# Side-chain swaps in a nanobody designed against a YkgJ family protein

The target is a bacterial YkgJ family cysteine cluster protein.

Target sequence: MNTFPCTVCGACCKSINGIKELQNFNKNGICVHLKEDNTCAIYDTRPMICKIDEIYQKYFSQYYKKNDFYNENIKICNELQKKFKLNKKFRIKLIKEI

Starting nanobody, numbered sequentially along the chain: DVQLVESGGGLVQPGGSLRLSCAASGFISSIKVMGWFRQAPGKEREFIGGINAVTGSTYYAVSVKGRFTISRDNSKNTLYLQMNSLRPEDTAVYYCAASNWYFAVPPEQFDYWGQGTLVTVSS

Predicted structure:
């Protein structure tokens, strides 16, 4: 998989309390750049901590195969979605290795 | 706030084993990711592995994979590093670190750090 299979659920952007790198974007745990349709108003200029594909390449490629790294982050996305009681349509399937 | 305290360091012979502990206290419910780092004299701090508290998954640097095991005891709020088949190049100060972020964290962006515990591997 070349890019993280985000379903644009918005859950991570609603979970930014206590994150130093995102403190200037934080309004009661919700990123000020999160739009009503759950897309990011500054998508192309997001902080590094928001750029999962770049984080993998720069920091984690020596620790994980790419799909294993994505699967760990998919599990986290799905847990956050459950916490926010989001529709099951946003759940992300784990990437199978063959 | 969160405090991390490492213990278990010491002198060990090559080929030996040692188990490090990292006790977490304070506002520990905020912690989502924990990891181990080490810094040998005159070298940059190296991330050696971590655990995601949400998924329970562990991961390791190539230099320690197969020799080191990370585990966590949630009832004691303690992270462990089991080090086996130790080599002189494993000599370093070992640090525990933790982060509030749910996802993978760049090493320089961990929120909390312990004071370190010295491991010396020598004959």
């Amino acid at each position: 998989m070349n890019t993280f299979p985000c379903t644009v659920c918005g859950a991570c952007c609603k979970s930014i309390n206590g994150i130093k790198e995102l403190q200037n974007f934080n309004k009661n745990g919700i990123c000020v750049h999160l739009k009503e349709d759950n897309t990011c108003a500054i998508y192309d200029t997001r902080p590094m901590i928001c750029k999962i594909d770049e984080i993998y390449q720069k920091y984690f490629s020596q620790y994980y195969k790419k799909n294993d790294f994505y699967n760990e982050n998919i599990k986290i996305c799905n847990e956050l979605q459950k916490k926010f009681k989001l529709n099951k349509k946003f759940r992300i399937k784990l990437i199978k290795e063959i | 706030d969160v405090q991390l305290v490492e213990s278990g360091g010491g002198l060990v012979q090559p080929g030996g084993s040692l188990r490090l502990s990292c006790a977490a206290s304070g506002f520990i419910s905020s912690i989502k990711v924990m990891g181990w780092f080490r810094q040998a004299p005159g070298k940059e701090r190296e991330f050696i592995g971590g655990i995601n508290a949400v998924t329970g998954s562990t991961y390791y640097a190539v230099s320690v994979k197969g020799r080191f095991t990370i585990s966590r005891d949630n009832s004691k709020n303690t992270l462990y590093l089991q080090m086996n088949s130790l080599r002189p190049e494993d000599t370093a100060v070992y640090y525990c670190a933790a982060s509030n972020w749910y996802f993978a964290v760049p090493p320089e962006q961990f929120d909390y750090w312990g004071q370190g515990t010295l491991v010396t591997v020598s004959s």

All structures and outcomes described here are computed predictions, and none has been tested by experiment.

1. The swap S57N, in the binder's CDR2 loop, ranks about the same as the starting design. Serine hydrogen-bonds to target E72, whereas asparagine stays against E72 but bonds to target Y64. Binder W101 also gains contact with target C12. One hydrogen bond appears to stand in for another, and the starting design is retained.

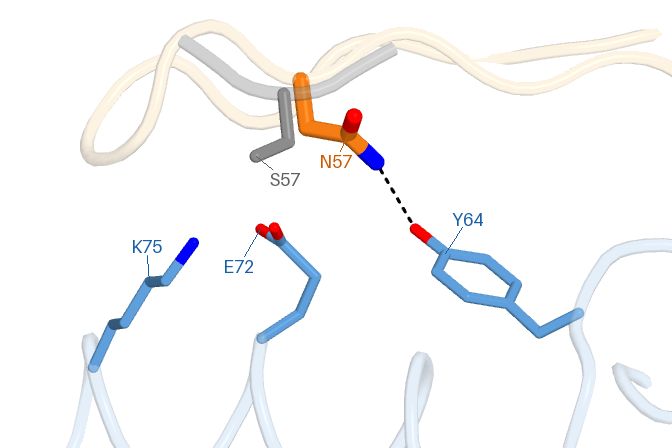
S57N beside target Y64, E72 and K75, with the old side chain in gray, the new one in orange and target residues in blue. Here and below, any dashes link polar atoms that lie close in one sampled model; a bond that most other predictions lack is treated as absent in the text.

2. In CDR3, N100R/P106F/P107L is expected to hurt. Beforehand, N100 bonds to the backbone of target G18, both prolines rest on target Y59, and P106 also meets target I55. The variant cannot be placed reliably on the target. Removing two prolines may loosen the loop, but no single swap can be blamed.

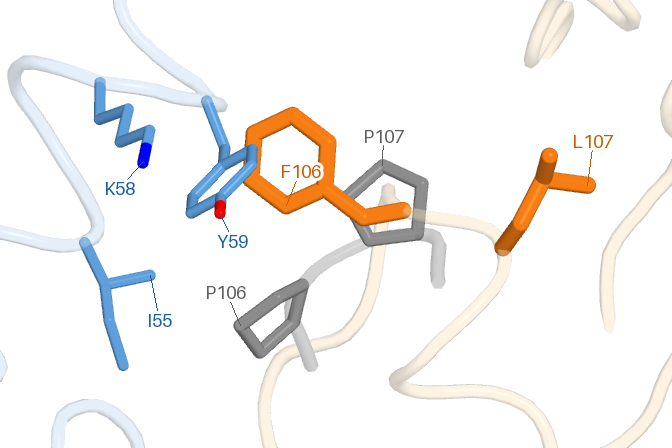
P106F and P107L laid onto the earlier design's pose, near target I55, K58 and Y59.

3. Made alone, P107L leaves the ranking essentially unchanged and is not kept. Leucine preserves the contact with target Y59 and reaches target F60, while binder V105 picks up target I49. This aromatic surface seems to accept either nonpolar residue, suggesting that the previous loss involves the other swaps or their combination.

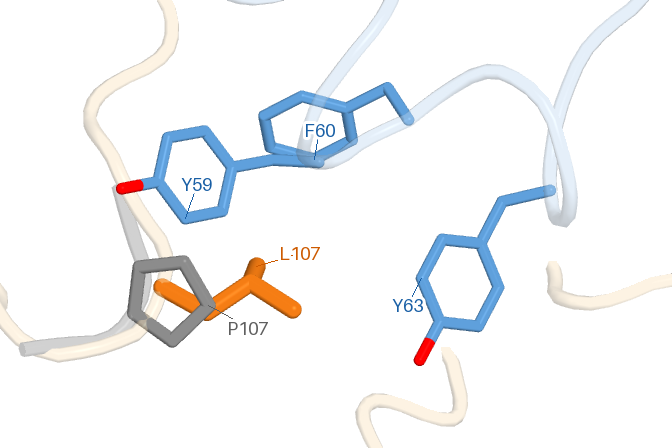
P107L with target Y59, F60 and Y63.

4. The CDR2 swap V54W ranks level with the starting design, which stays in place. Valine has no stable partner here, whereas tryptophan lies against target E79, L80 and K83. The added contact brings no predicted benefit, so covering more surface is not sufficient in itself.

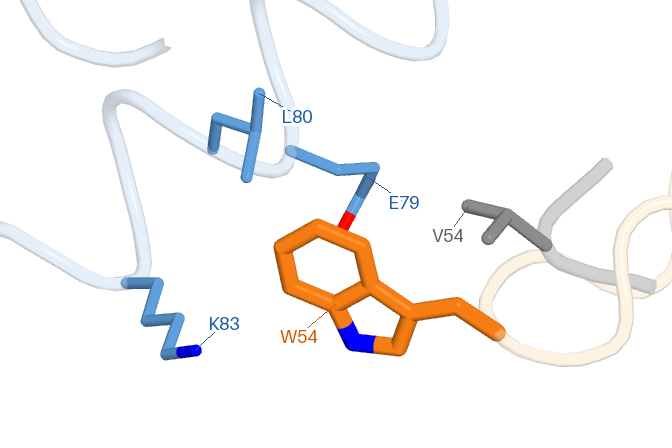
V54W with target E79, L80 and K83.

5. V54D/Y59T/E108Y, spanning CDR2 and CDR3, ranks far worse. In the starting design, binder Y59 sits against target F60, Y63 and Y64, and binder E108 hydrogen-bonds to target Y59. No dependable pose emerges for the variant. Plausible costs include losing a ring from the aromatic cluster and placing aspartate near target E79.

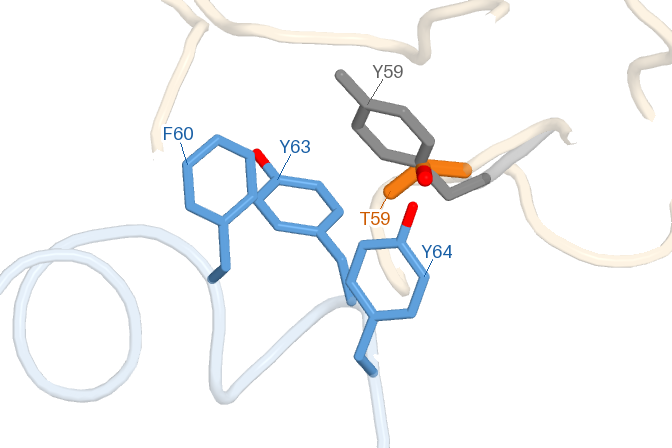
Binder Y59T superimposed on the earlier design's pose, with target F60, Y63 and Y64.

6. Y59I/W101M/Q109R is expected to hurt. Isoleucine keeps target Y63 and Y64 but loses F60, and methionine in CDR3 keeps target I19 and I49 but loses I16. Binder P106 also parts from target I55. Arginine adds a salt bridge to target E21, which apparently cannot make up for the thinner hydrophobic packing.

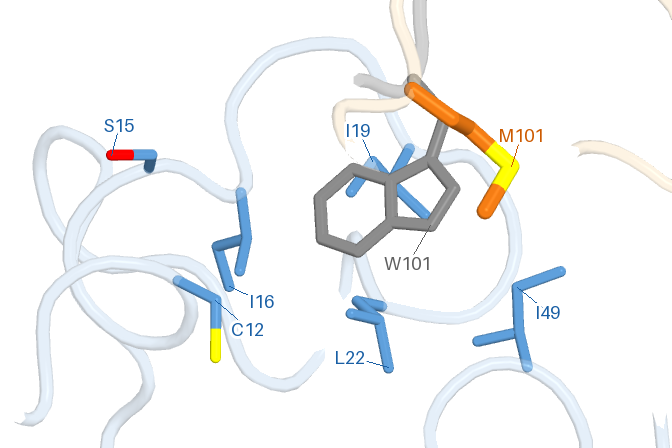
W101M among target C12, S15, I16, I19, L22 and I49.

7. With T55E/F103K/Q109N, the design ranks worse. Originally, T55 bonds to target E72, Q109 touches target E21, and F103 occupies a largely nonpolar pocket of target C12, N73, I76, C77 and L80. The variant's placement is uncertain, but burying lysine in that pocket and bringing glutamate beside E72 could both be unfavorable.

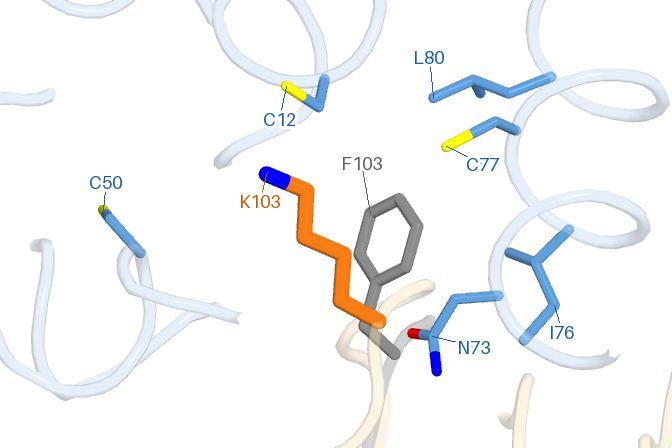
F103K with target C12, C50, N73, I76, C77 and L80.

8. N52S/W101M/F103L also ranks worse than the starting design. Serine gives up a marginal CDR2 contact with target I76, methionine again loses target I16, and leucine retains only I76 from the phenylalanine's pocket. Shrinking two nearby aromatic residues together may leave the site underfilled, although their separate effects are unknown.

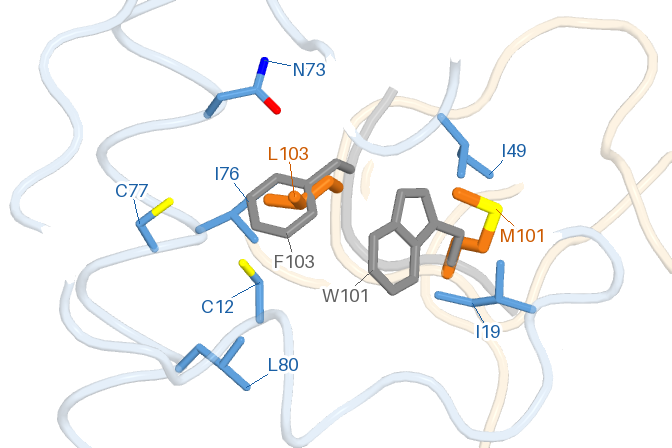
F103L and W101M with target residues including C12, I19, I49 and I76.

9. The CDR3 combination N100K/Y102P/F103L ranks better and becomes the best design so far. Lysine rests against target G18 without the former backbone hydrogen bond. Proline keeps target L80 but gives up the tyrosine's contacts with S15, I76 and K83, and leucine touches target C12 and I76. Elsewhere, binder W101 gains target C12 and binder P106 gains target I49, while binder S57 no longer lies against target E72. Since the swapped residues themselves lose contacts, one possible explanation is that proline holds the loop in a shape that seats its neighbors better. The credit nonetheless belongs to the set, particularly as F103L also appears in the previous step.

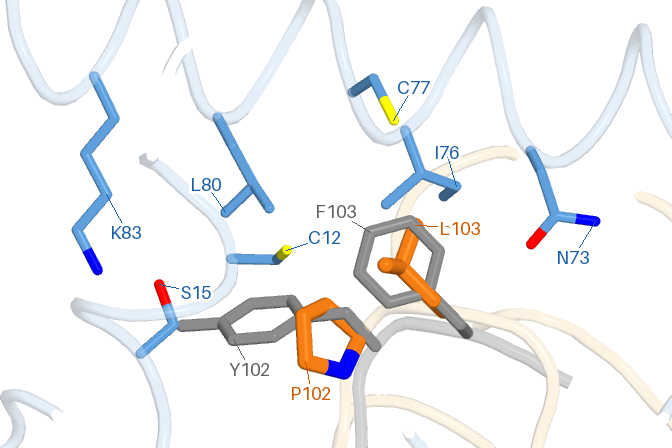
F103L and Y102P with target residues including C12, S15, I76, L80 and K83.

10. Added to this new design, S57W/P106W/Q109H is expected to make little difference and is not carried forward. W57 trades a hydrogen bond for packing against target F60, F69 and E72. W106 keeps target Y59 and gains F60 but leaves I49 and I55, while H109 bonds to target E21 and meets I49. Binder T55 loses its bond to E72, and binder K32 approaches the like-charged target K83. Gains and losses appear to cancel.

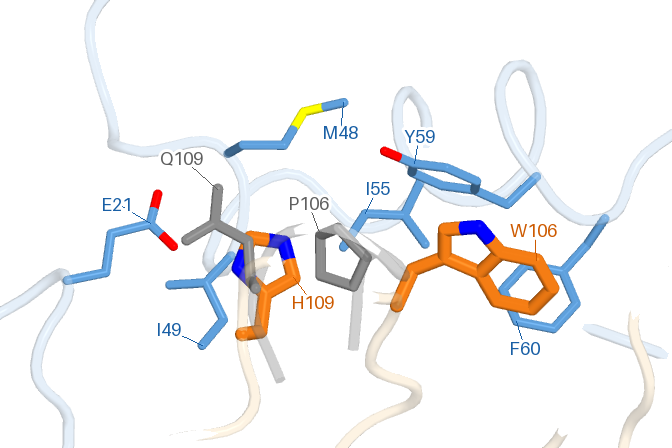
P106W and Q109H with target E21, M48, I49, I55, Y59 and F60.

11. The single CDR3 swap V105M is expected to help, and it joins the best design so far. Valine only grazes target F60, whereas methionine settles against target I49. Binder P102 gains target I76, binder P106 gains target M48, and framework V62 forms a backbone hydrogen bond with target Q62, although some packing at target G18 and K20 is lost. A longer, flexible nonpolar side chain probably reaches a hydrophobic patch that branched valine covers poorly.

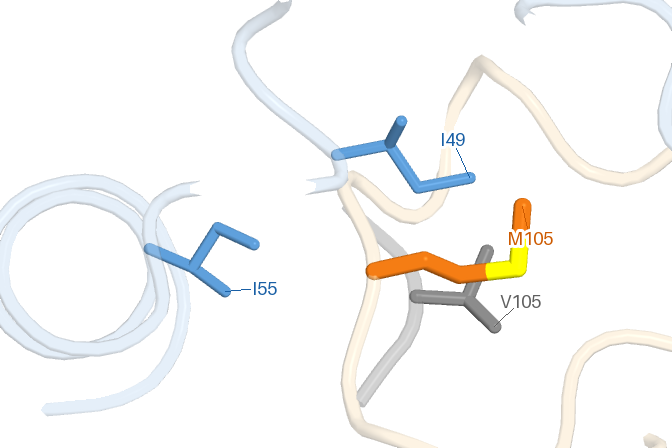
V105M with target I49 and I55.

12. P102L/P106Q/D111S, all in CDR3, ranks far worse than the best design so far. The binder shifts on the target: L102 leaves target L80 for I52 and N73, Q106 keeps only target Y59, and S111 bonds to the backbone of target G18 instead of K20. Binder N52 gains bonds to target E72, but framework F47 loses its hold on target Y63. Replacing both prolines may disturb the loop's shape, and polar glutamine may suit target M48, I49 and I55 poorly.

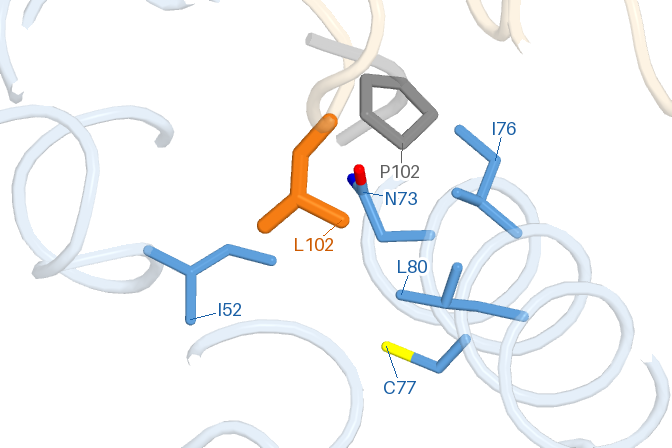
P102L with target I52, N73, I76, C77 and L80.

13. V54K/W101L/P106N is expected to hurt greatly. In the best design so far, V54 touches target I76 and E79, W101 spans target C12, I16, I19, L22 and I49, and P106 covers the patch around target I55. The variant has no trustworthy pose, perhaps because several hydrophobic contacts are weakened at once.

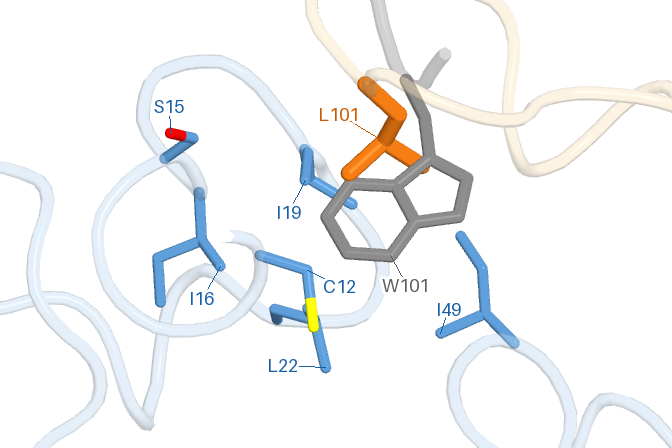
W101L among target C12, S15, I16, I19, L22 and I49.

14. With K100R/Q109G/D111Q in CDR3, the design ranks far worse. Arginine, like lysine, only skims target N17, G18 and I19. Glycine loses most of the contact with target E21, and Q111 lies on target I19 without the aspartate's bond to the K20 backbone. Other binder residues lose contacts with target Q62, I76 and L80. The missing bond and glycine's flexibility may together unsettle the loop.

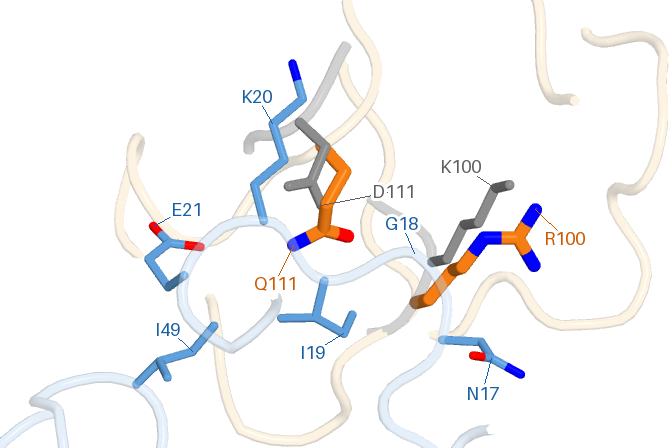
D111Q and K100R with target N17 through E21 and I49.

15. Y59T/P102R/D111L likewise ranks far worse. Threonine retains only Y64 of the target's aromatic cluster, arginine makes glancing contacts where proline sat against target I76 and L80, and leucine touches target G18 and K20 but has no side-chain group for hydrogen bonding. Framework F47 and A61 lose interactions with target Y63. New hydrogen bonds from binder N52 and W101 apparently fail to compensate.

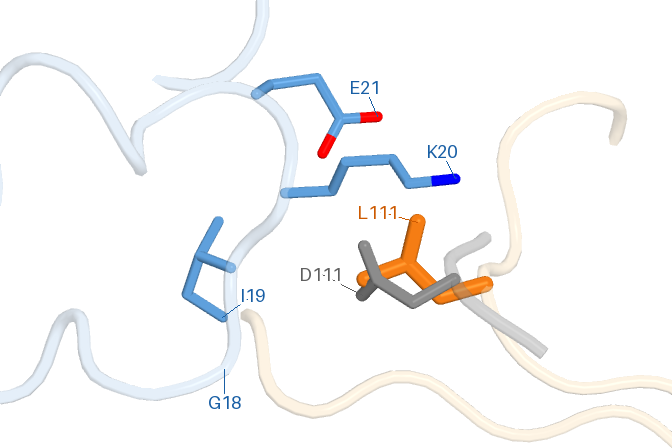
D111L with target G18, I19, K20 and E21.

16. T55K/P106V/D111S is expected to hurt substantially. The swaps remove the threonine bonded to target E72, the proline on the hydrophobic patch and the aspartate bonded to target K20. Lysine might be repelled by target K75, and valine lacks proline's backbone constraint, but without a reliable pose these explanations remain conjecture.

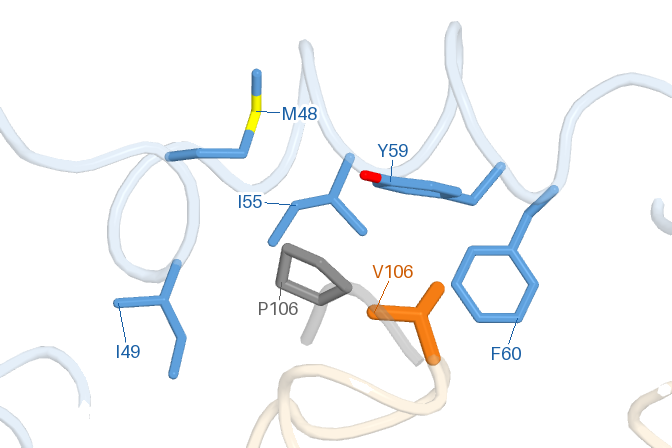
P106V with target M48, I49, I55, Y59 and F60.

The best design overall comes from step 11 and carries N100K/Y102P/F103L/V105M. It ranks far better than the starting design, and its interface is predicted with moderate confidence.

Final sequence: DVQLVESGGGLVQPGGSLRLSCAASGFISSIKVMGWFRQAPGKEREFIGGINAVTGSTYYAVSVKGRFTISRDNSKNTLYLQMNSLRPEDTAVYYCAASKWPLAMPPEQFDYWGQGTLVTVSS

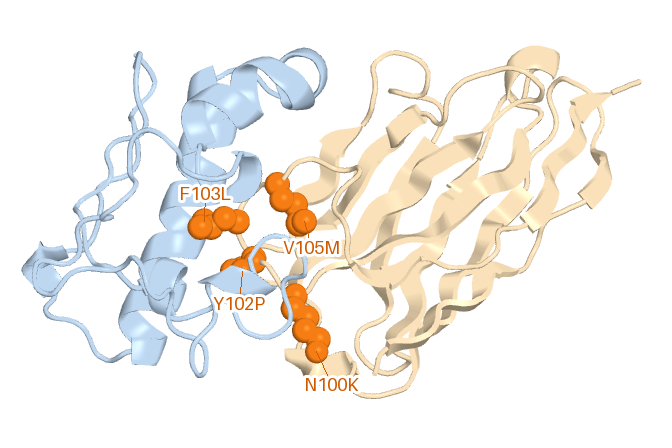
The final complex, with the target in pale blue, the binder in pale orange and side chains that differ from the start as orange spheres.

Against this target, the predictions favor a hydrophobic, probably well-constrained CDR3. Binder W101 supplies a large ring against target I16, I19, L22 and I49. P102 and L103, which improve the ranking together with K100, face the target helix bearing I76 and L80, and A104 fits against target F60 and F69. Position 105 favors methionine over valine, the only gain traced to a single swap, while P106 covers target M48, I49, I55 and Y59.

Around this core, the predictions favor an aromatic residue at binder position 59, which joins framework F47 and A61 at target Y63. They also favor short hydrogen-bonding side chains at the edges, namely binder T55 for target E72 and binder D111 for the backbone of target K20.

Every variant replacing binder T55, Y59, W101 or D111 ranks worse, although always in company with other swaps. With that caveat, the predictions argue against shrinking the rings at binder positions 59 and 101, and against polar or charged residues at 102, 103 and 106. Extra nonpolar bulk at 54 or 107 is tolerated but is not expected to improve binding.